# Fitting a minibinder to a cyanobacterial anti-sigma factor antagonist

This site posed a problem of mixed chemistry. On the target, an anti-sigma factor antagonist from Cyanophyceae, aromatic and aliphatic side chains lay beside carboxylates, serines and exposed backbone. A partner for such a surface has to cover nonpolar groups without stripping water from polar ones that it cannot satisfy. All the structures and binding outcomes here were computed rather than measured.

Target sequence: MRIEVMQPIGHLDATSTNYFRQQASDVLDRKPDVLLIDLQHLKQMDSSGLGALIFALRTSKAIGCKFALCSISEYVDFLLEVTSMKTLFEVFENRSHFEHSLKQA

Starting minibinder, 94 residues: SEDDEPVWELTEEELLRRRKRLARRHPEEYDDIKKVVVRLARKGYSDLEILKRLKKEFFAKYADSAEKRRVVRRFLQLMIDPGVFLAVLRDGLQ

In the starting model, the binder's V7 and W8 reached from an N-terminal loop to the region around target S47. Binder helix 3 laid L48, L51, K52 and K55 along the target helix bearing E74, Y75, F78 and E81. Binder helix 4 brought R73, Q77 and I80 to that same helix, around target L79, E81 and V82. This design served as the first lead, and each mutation was made on the current lead and judged against it.

## Design 1: Q77W

I'd call Q77W a heavy loser for predicted binding. The binder's glutamine, on helix 4, had rested against target V82 and hydrogen-bonded to its backbone. With tryptophan there, the complex could not be modelled reliably, so there were no new contacts to trust. My inference was that the indole was too bulky and could not reproduce the amide's hydrogen bond. The starting design remained the lead.

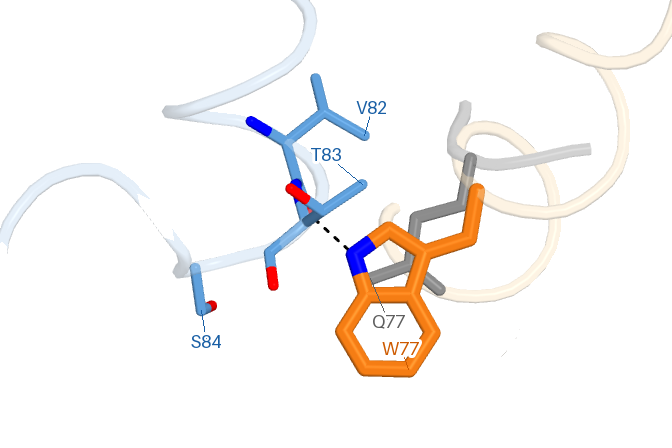
Q77W beside target V82, T83 and S84, with the old side chain in gray, the new one in orange and target residues in blue. These views use one predicted model apiece and draw its polar contacts as dashes; the description keeps to bonds found in a majority of the models.

## Design 2: W8E

W8E left the binder holding the target far less tightly, by prediction. The loop tryptophan had covered target S47, L50, G51, I54, T83 and M85, whereas the glutamate variant found no dependable placement. A carboxylate is costly to bury and offers little nonpolar surface, which probably made it a poor match for this largely hydrophobic patch. W8 was kept.

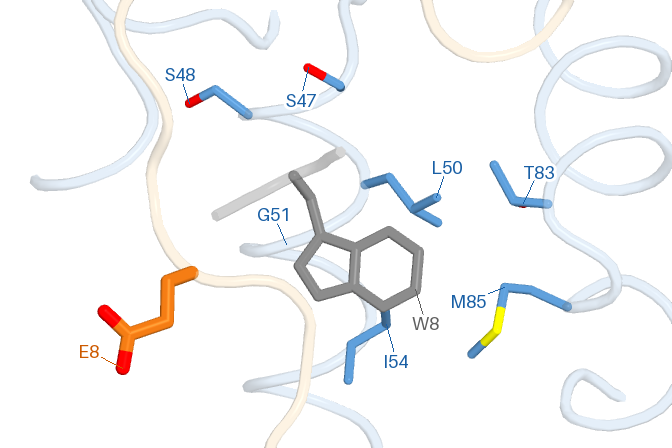
W8E, laid onto the earlier design's pose, near target S47, L50, G51, I54, T83 and M85.

## Design 3: L48M/R73M/I80T

The computed change in binding for L48M/R73M/I80T was a decrease. On binder helix 3, M48 kept target Y75 and F78 but exchanged E74 for L79. On helix 4, M73 leaned on target V82 where arginine had hydrogen-bonded to the E81 backbone. Binder T80 retained only target L79, losing V82 and Y75, including a hydrogen bond from its own backbone to that tyrosine. Elsewhere, binder P82 met target D46, and binder V7 lost its packing with target S47. Thinner coverage at position 80 was a plausible cost, but no single mutation could be blamed. None was retained.

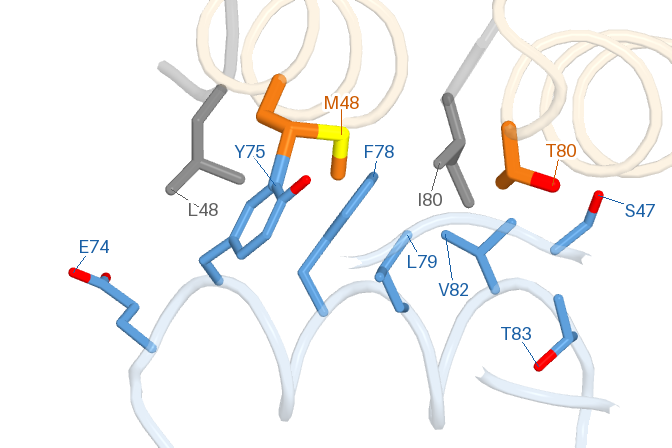
I80T and L48M with target E74, Y75, F78, L79 and V82.

## Design 4: R73V

The sequence containing R73V bound with essentially unchanged tightness in the model. Valine gave up the arginine's hydrogen bond to the backbone of target E81 and only grazed V82. That bond was apparently worth little, perhaps because water could replace it. The lead stayed as it was.

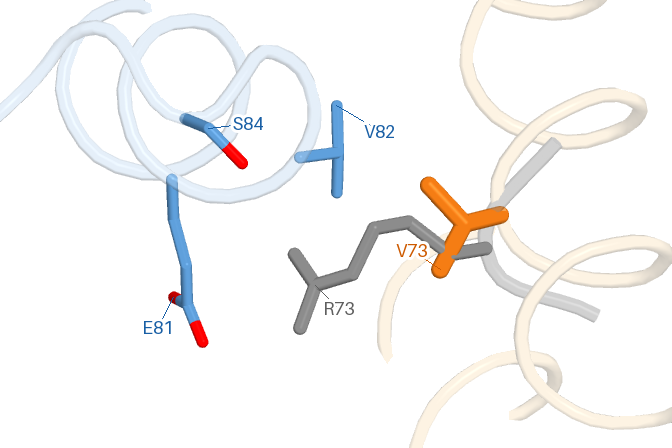
R73V near target E81, V82 and S84.

## Design 5: L48F

I'd call L48F a winner for predicted binding, and it became the current lead. Phenylalanine touched the same target residues as leucine: E74, Y75 and F78. Binder I80 gained contact with target D46 but lost its backbone hydrogen bond to Y75, while binder W8 and K52 slipped off target T83 and F78, respectively. The contacts alone did not explain the gain, though I suspect a broad, rigid ring fitted the two target aromatics better.

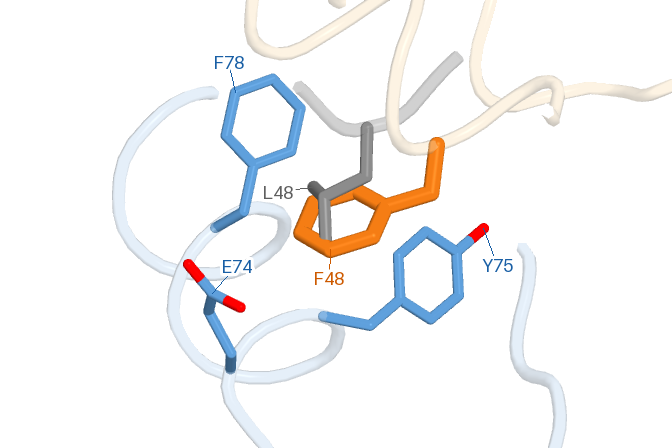
L48F beside target E74, Y75 and F78.

## Design 6: L15K/V36F/R73K

L15K/V36F/R73K left the binder with a tighter predicted grip. On binder helix 1, L15 had only brushed target S47, whereas lysine hydrogen-bonded to it. Binder position 36, on helix 2, made no consistent target contact before or after. Binder K73 hydrogen-bonded to target S84, replacing arginine's bonds to the backbone of E81 and V82. Binder W8 and K52 also recovered target T83 and F78, while binder I80 left target D46. The new bond to S47 was an attractive explanation, but it was never tested alone. All three mutations were carried forward.

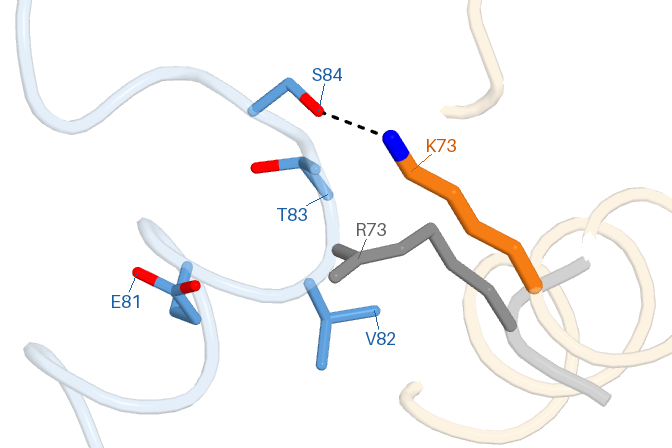
R73K with target E81, V82, T83 and S84.

## Design 7: K52I

For K52I, predicted binding went down. The helix 3 lysine had done two jobs, forming a salt bridge with target E74 and lying against F78. Isoleucine touched both residues but could not pair with the carboxylate, so the lost charge was the likely cost. K52 stayed.

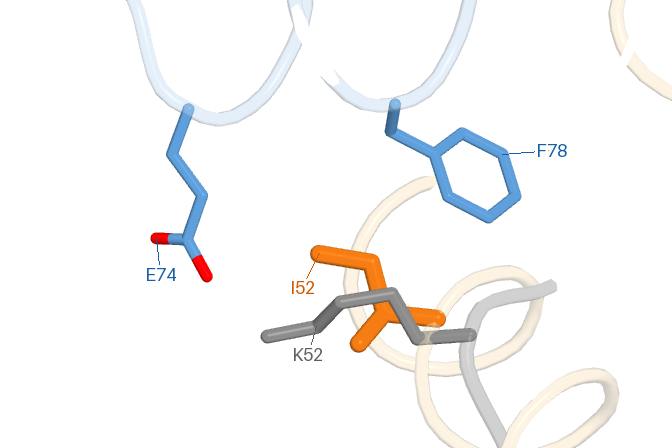
K52I next to target E74 and F78.

## Design 8: D47K

The sequence containing D47K was predicted to bind more tightly. The binder's aspartate, on helix 3, had made no lasting target contact. Lysine reached target Y75 and hydrogen-bonded to it, and binder I80 regained target D46. The longer reach probably helped, and reversing the charge may also have suited an acidic stretch of the target. This became the current lead.

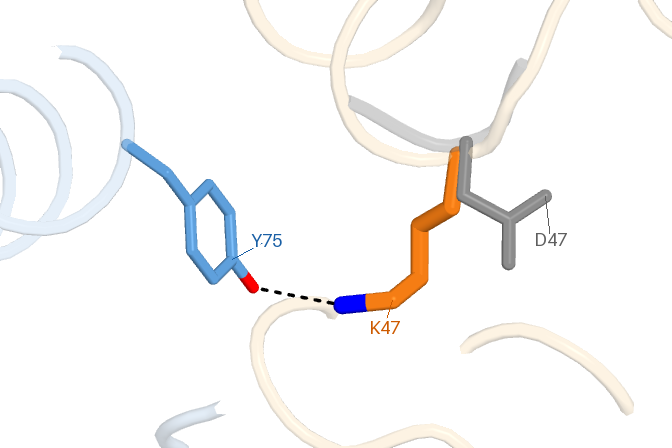
Binder mutation D47K beside target Y75.

## Design 9: F48M

I'd count F48M as a loser for modelled binding. Methionine still lay against target Y75 and F78 but lost E74, and a salt bridge gained between binder K55 and target E81 did not compensate. Like leucine, methionine was hydrophobic yet fell short of phenylalanine, suggesting that the ring's shape mattered. F48 was retained.

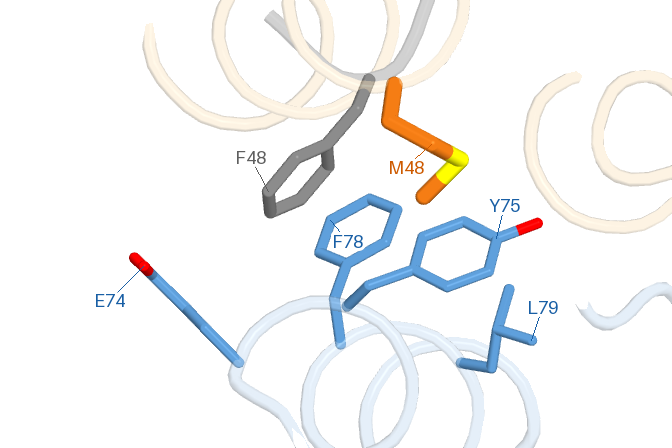
F48M with target E74, Y75, F78 and L79.

## Design 10: K73M

By prediction, K73M left the binder holding on about as tightly. The lysine's hydrogen bond to target S84 gave way to nonpolar contact with V82. Either the two were of similar value or, as R73V had hinted, this position contributed little. The current lead kept K73.

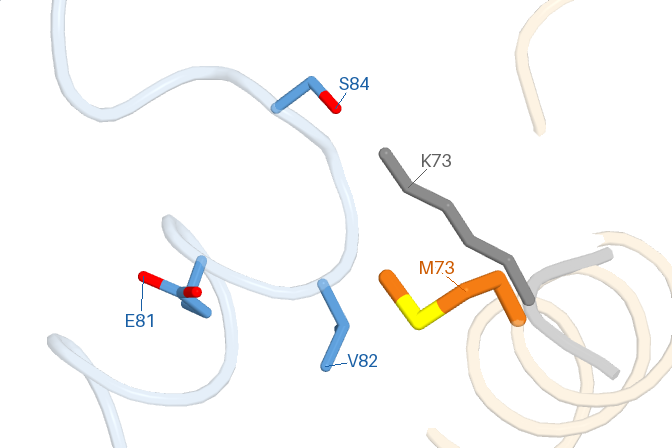
K73M near target E81, V82 and S84.

## Design 11: K35R

The expected change in binding for K35R was essentially none. Neither side chain engaged the target consistently from binder helix 2, and the charge was conserved, so there was little reason for a difference. The mutation was not adopted.

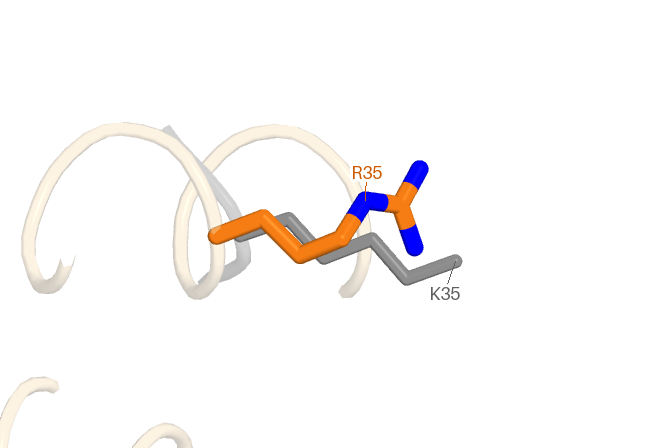
K35R, with no target residue close enough to be drawn.

## Design 12: E9R/L51V/Q77S

The sequence containing E9R/L51V/Q77S bound far more loosely in the model. In the binder's loop, E9 had skimmed target R58, and arginine now placed a like charge beside it. Binder V51 kept leucine's contact with target F78. Binder S77 lost glutamine's hydrogen bond to the target V82 backbone and scarcely reached V82 or T83. Binder K73 and L76 settled against target V82, while binder W8 and I80 lost target T83 and D46. Charge repulsion and the shortened side chain at 77 were both credible causes, but the three mutations could not be separated. All were dropped.

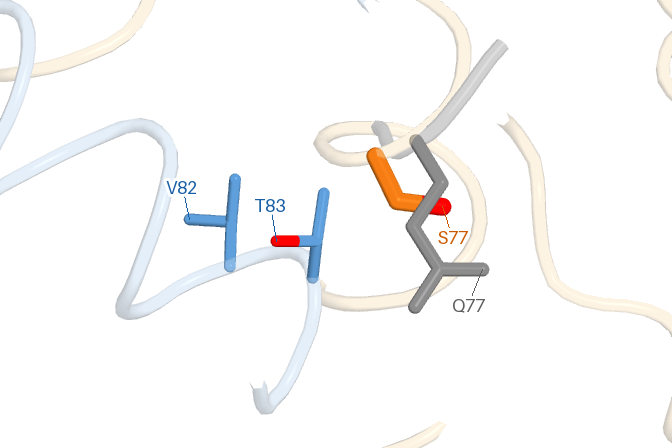
Q77S beside target V82 and T83.

## Design 13: W8N

I'd call W8N a severe loser for computed binding. In the current lead, the binder's tryptophan spanned target L50, G51, T83 and M85, whereas asparagine reached only G51. Since a neutral amide also fared very badly, the earlier trouble with glutamate probably went beyond charge to the loss of the large indole surface. W8 stayed.

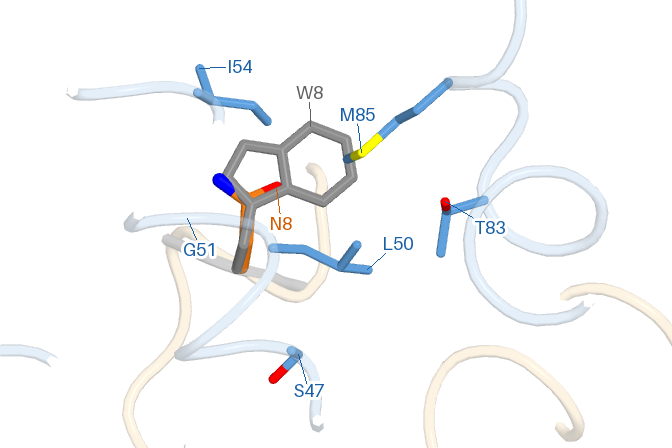
W8N with target L50, G51, I54, T83 and M85.

## Design 14: L76F

L76F left the binder with a much weaker predicted hold. On helix 4, leucine had made only glancing contact with target V82. Phenylalanine sat against it, and binder E9 gained a salt bridge with target R58, but binder Q77 lost its packing with V82. I read this as the ring possibly crowding a more valuable neighbour. The current lead kept L76.

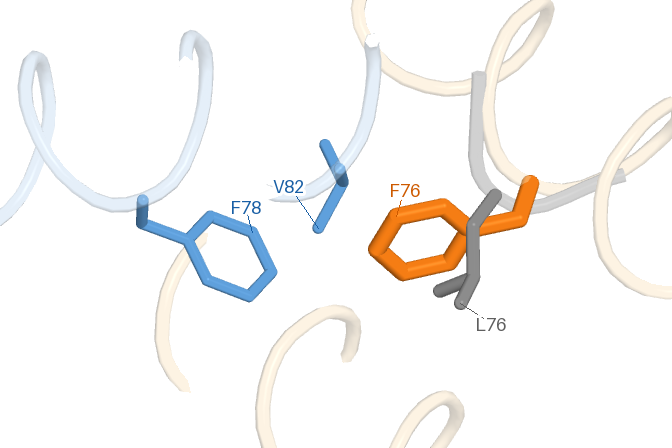
L76F near target F78 and V82.

## Design 15: F48E

The modelled change in binding for F48E was a large decrease. Glutamate kept target Y75 but lost E74 and F78. Binder W8 also lost target L50, while binder K73 gained target V82. Besides removing the ring, this mutation put a carboxylate among aromatics and near the target's E74, probably incurring both desolvation and repulsion. It was discarded.

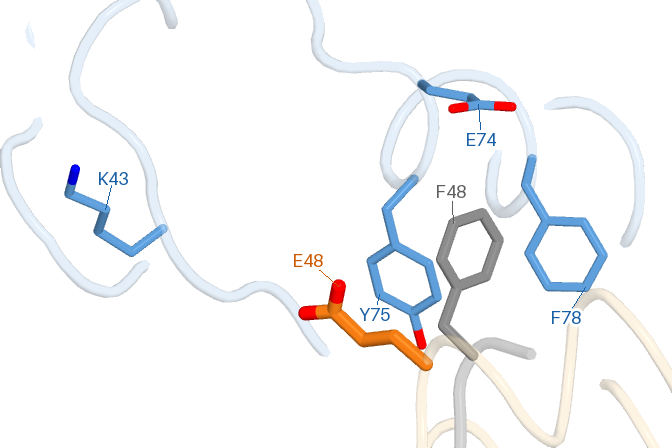
F48E with target K43, E74, Y75 and F78.

## Design 16: F48G

The sequence containing F48G was expected to bind more loosely. Without a side chain, the position lost target E74 and F78 and hardly met Y75. The setback was smaller than with glutamate, even though glycine tends to destabilize helices, suggesting that a misplaced charge cost more than an empty space. F48 remained.

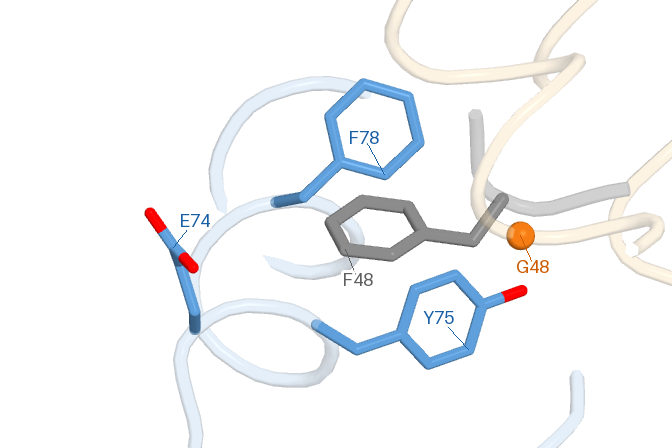
F48G beside target E74, Y75 and F78.

## Design 17: K73Q

I'd call K73Q neutral for predicted binding. Glutamine hydrogen-bonded to the backbone of target V82 in place of lysine's bond to S84, and binder K55 gained a salt bridge with target E81. Once again, position 73 changed partners to little effect, and the current lead stood.

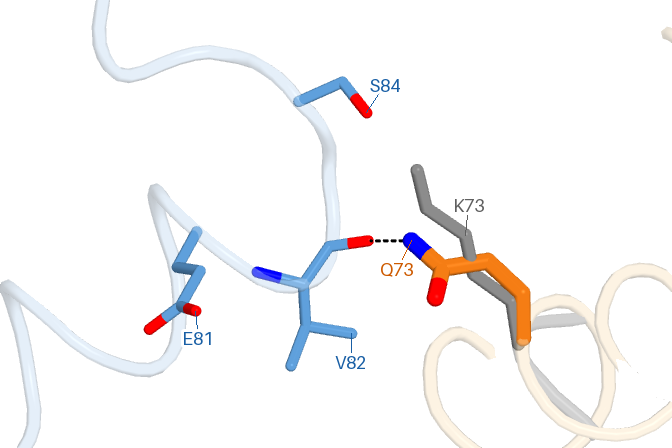
K73Q near target E81, V82 and S84.

## What this target wants

The best design overall was design 8, carrying L15K/V36F/D47K/L48F/R73K. Its predicted binding was far better than that of the starting design, and its interface was modelled with confidence.

Final sequence: SEDDEPVWELTEEEKLRRRKRLARRHPEEYDDIKKFVVRLARKGYSKFEILKRLKKEFFAKYADSAEKRRVVKRFLQLMIDPGVFLAVLRDGLQ

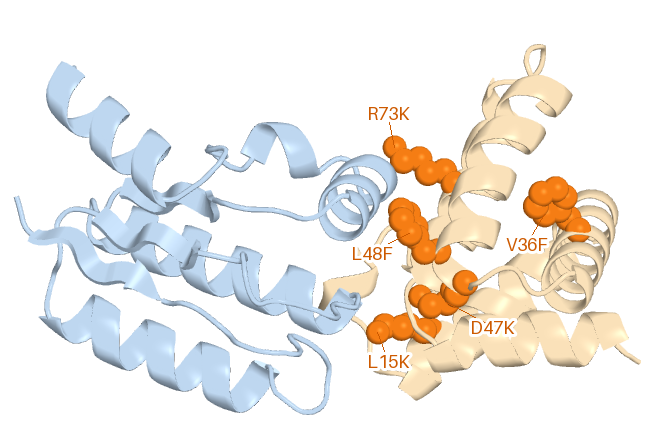
The whole final complex, with the target in pale blue, the binder in pale orange and side chains that differ from the start as orange spheres.

The predictions favored two aromatic anchors on the binder: tryptophan at 8, over target L50, G51, T83 and M85, and phenylalanine at 48, against target E74, Y75 and F78. They also favored glutamine at binder position 77, sized to reach the backbone of target V82, although the smaller serine was tried only alongside other mutations. Binder L51, K55 and I80 completed the nonpolar cover around target F78, L79 and V82, but none was tested alone.

Around this core, the models preferred lysine at binder 52, paired with target E74, and at binder 47, hydrogen-bonded to target Y75. Binder K15 may have helped through target S47. Binder D81 also bonded to that serine, though it lay near the like charge of target D46, a possible liability left unexplored. Binder position 73 accepted charged, polar and nonpolar side chains alike.

The predictions argued against smaller polar residues at binder 8, losing the ring at 48 (above all to an acid), removing the positive charge at 52, and adding bulk at 76 or 77. More tentatively, they also disfavored a positive charge beside target R58.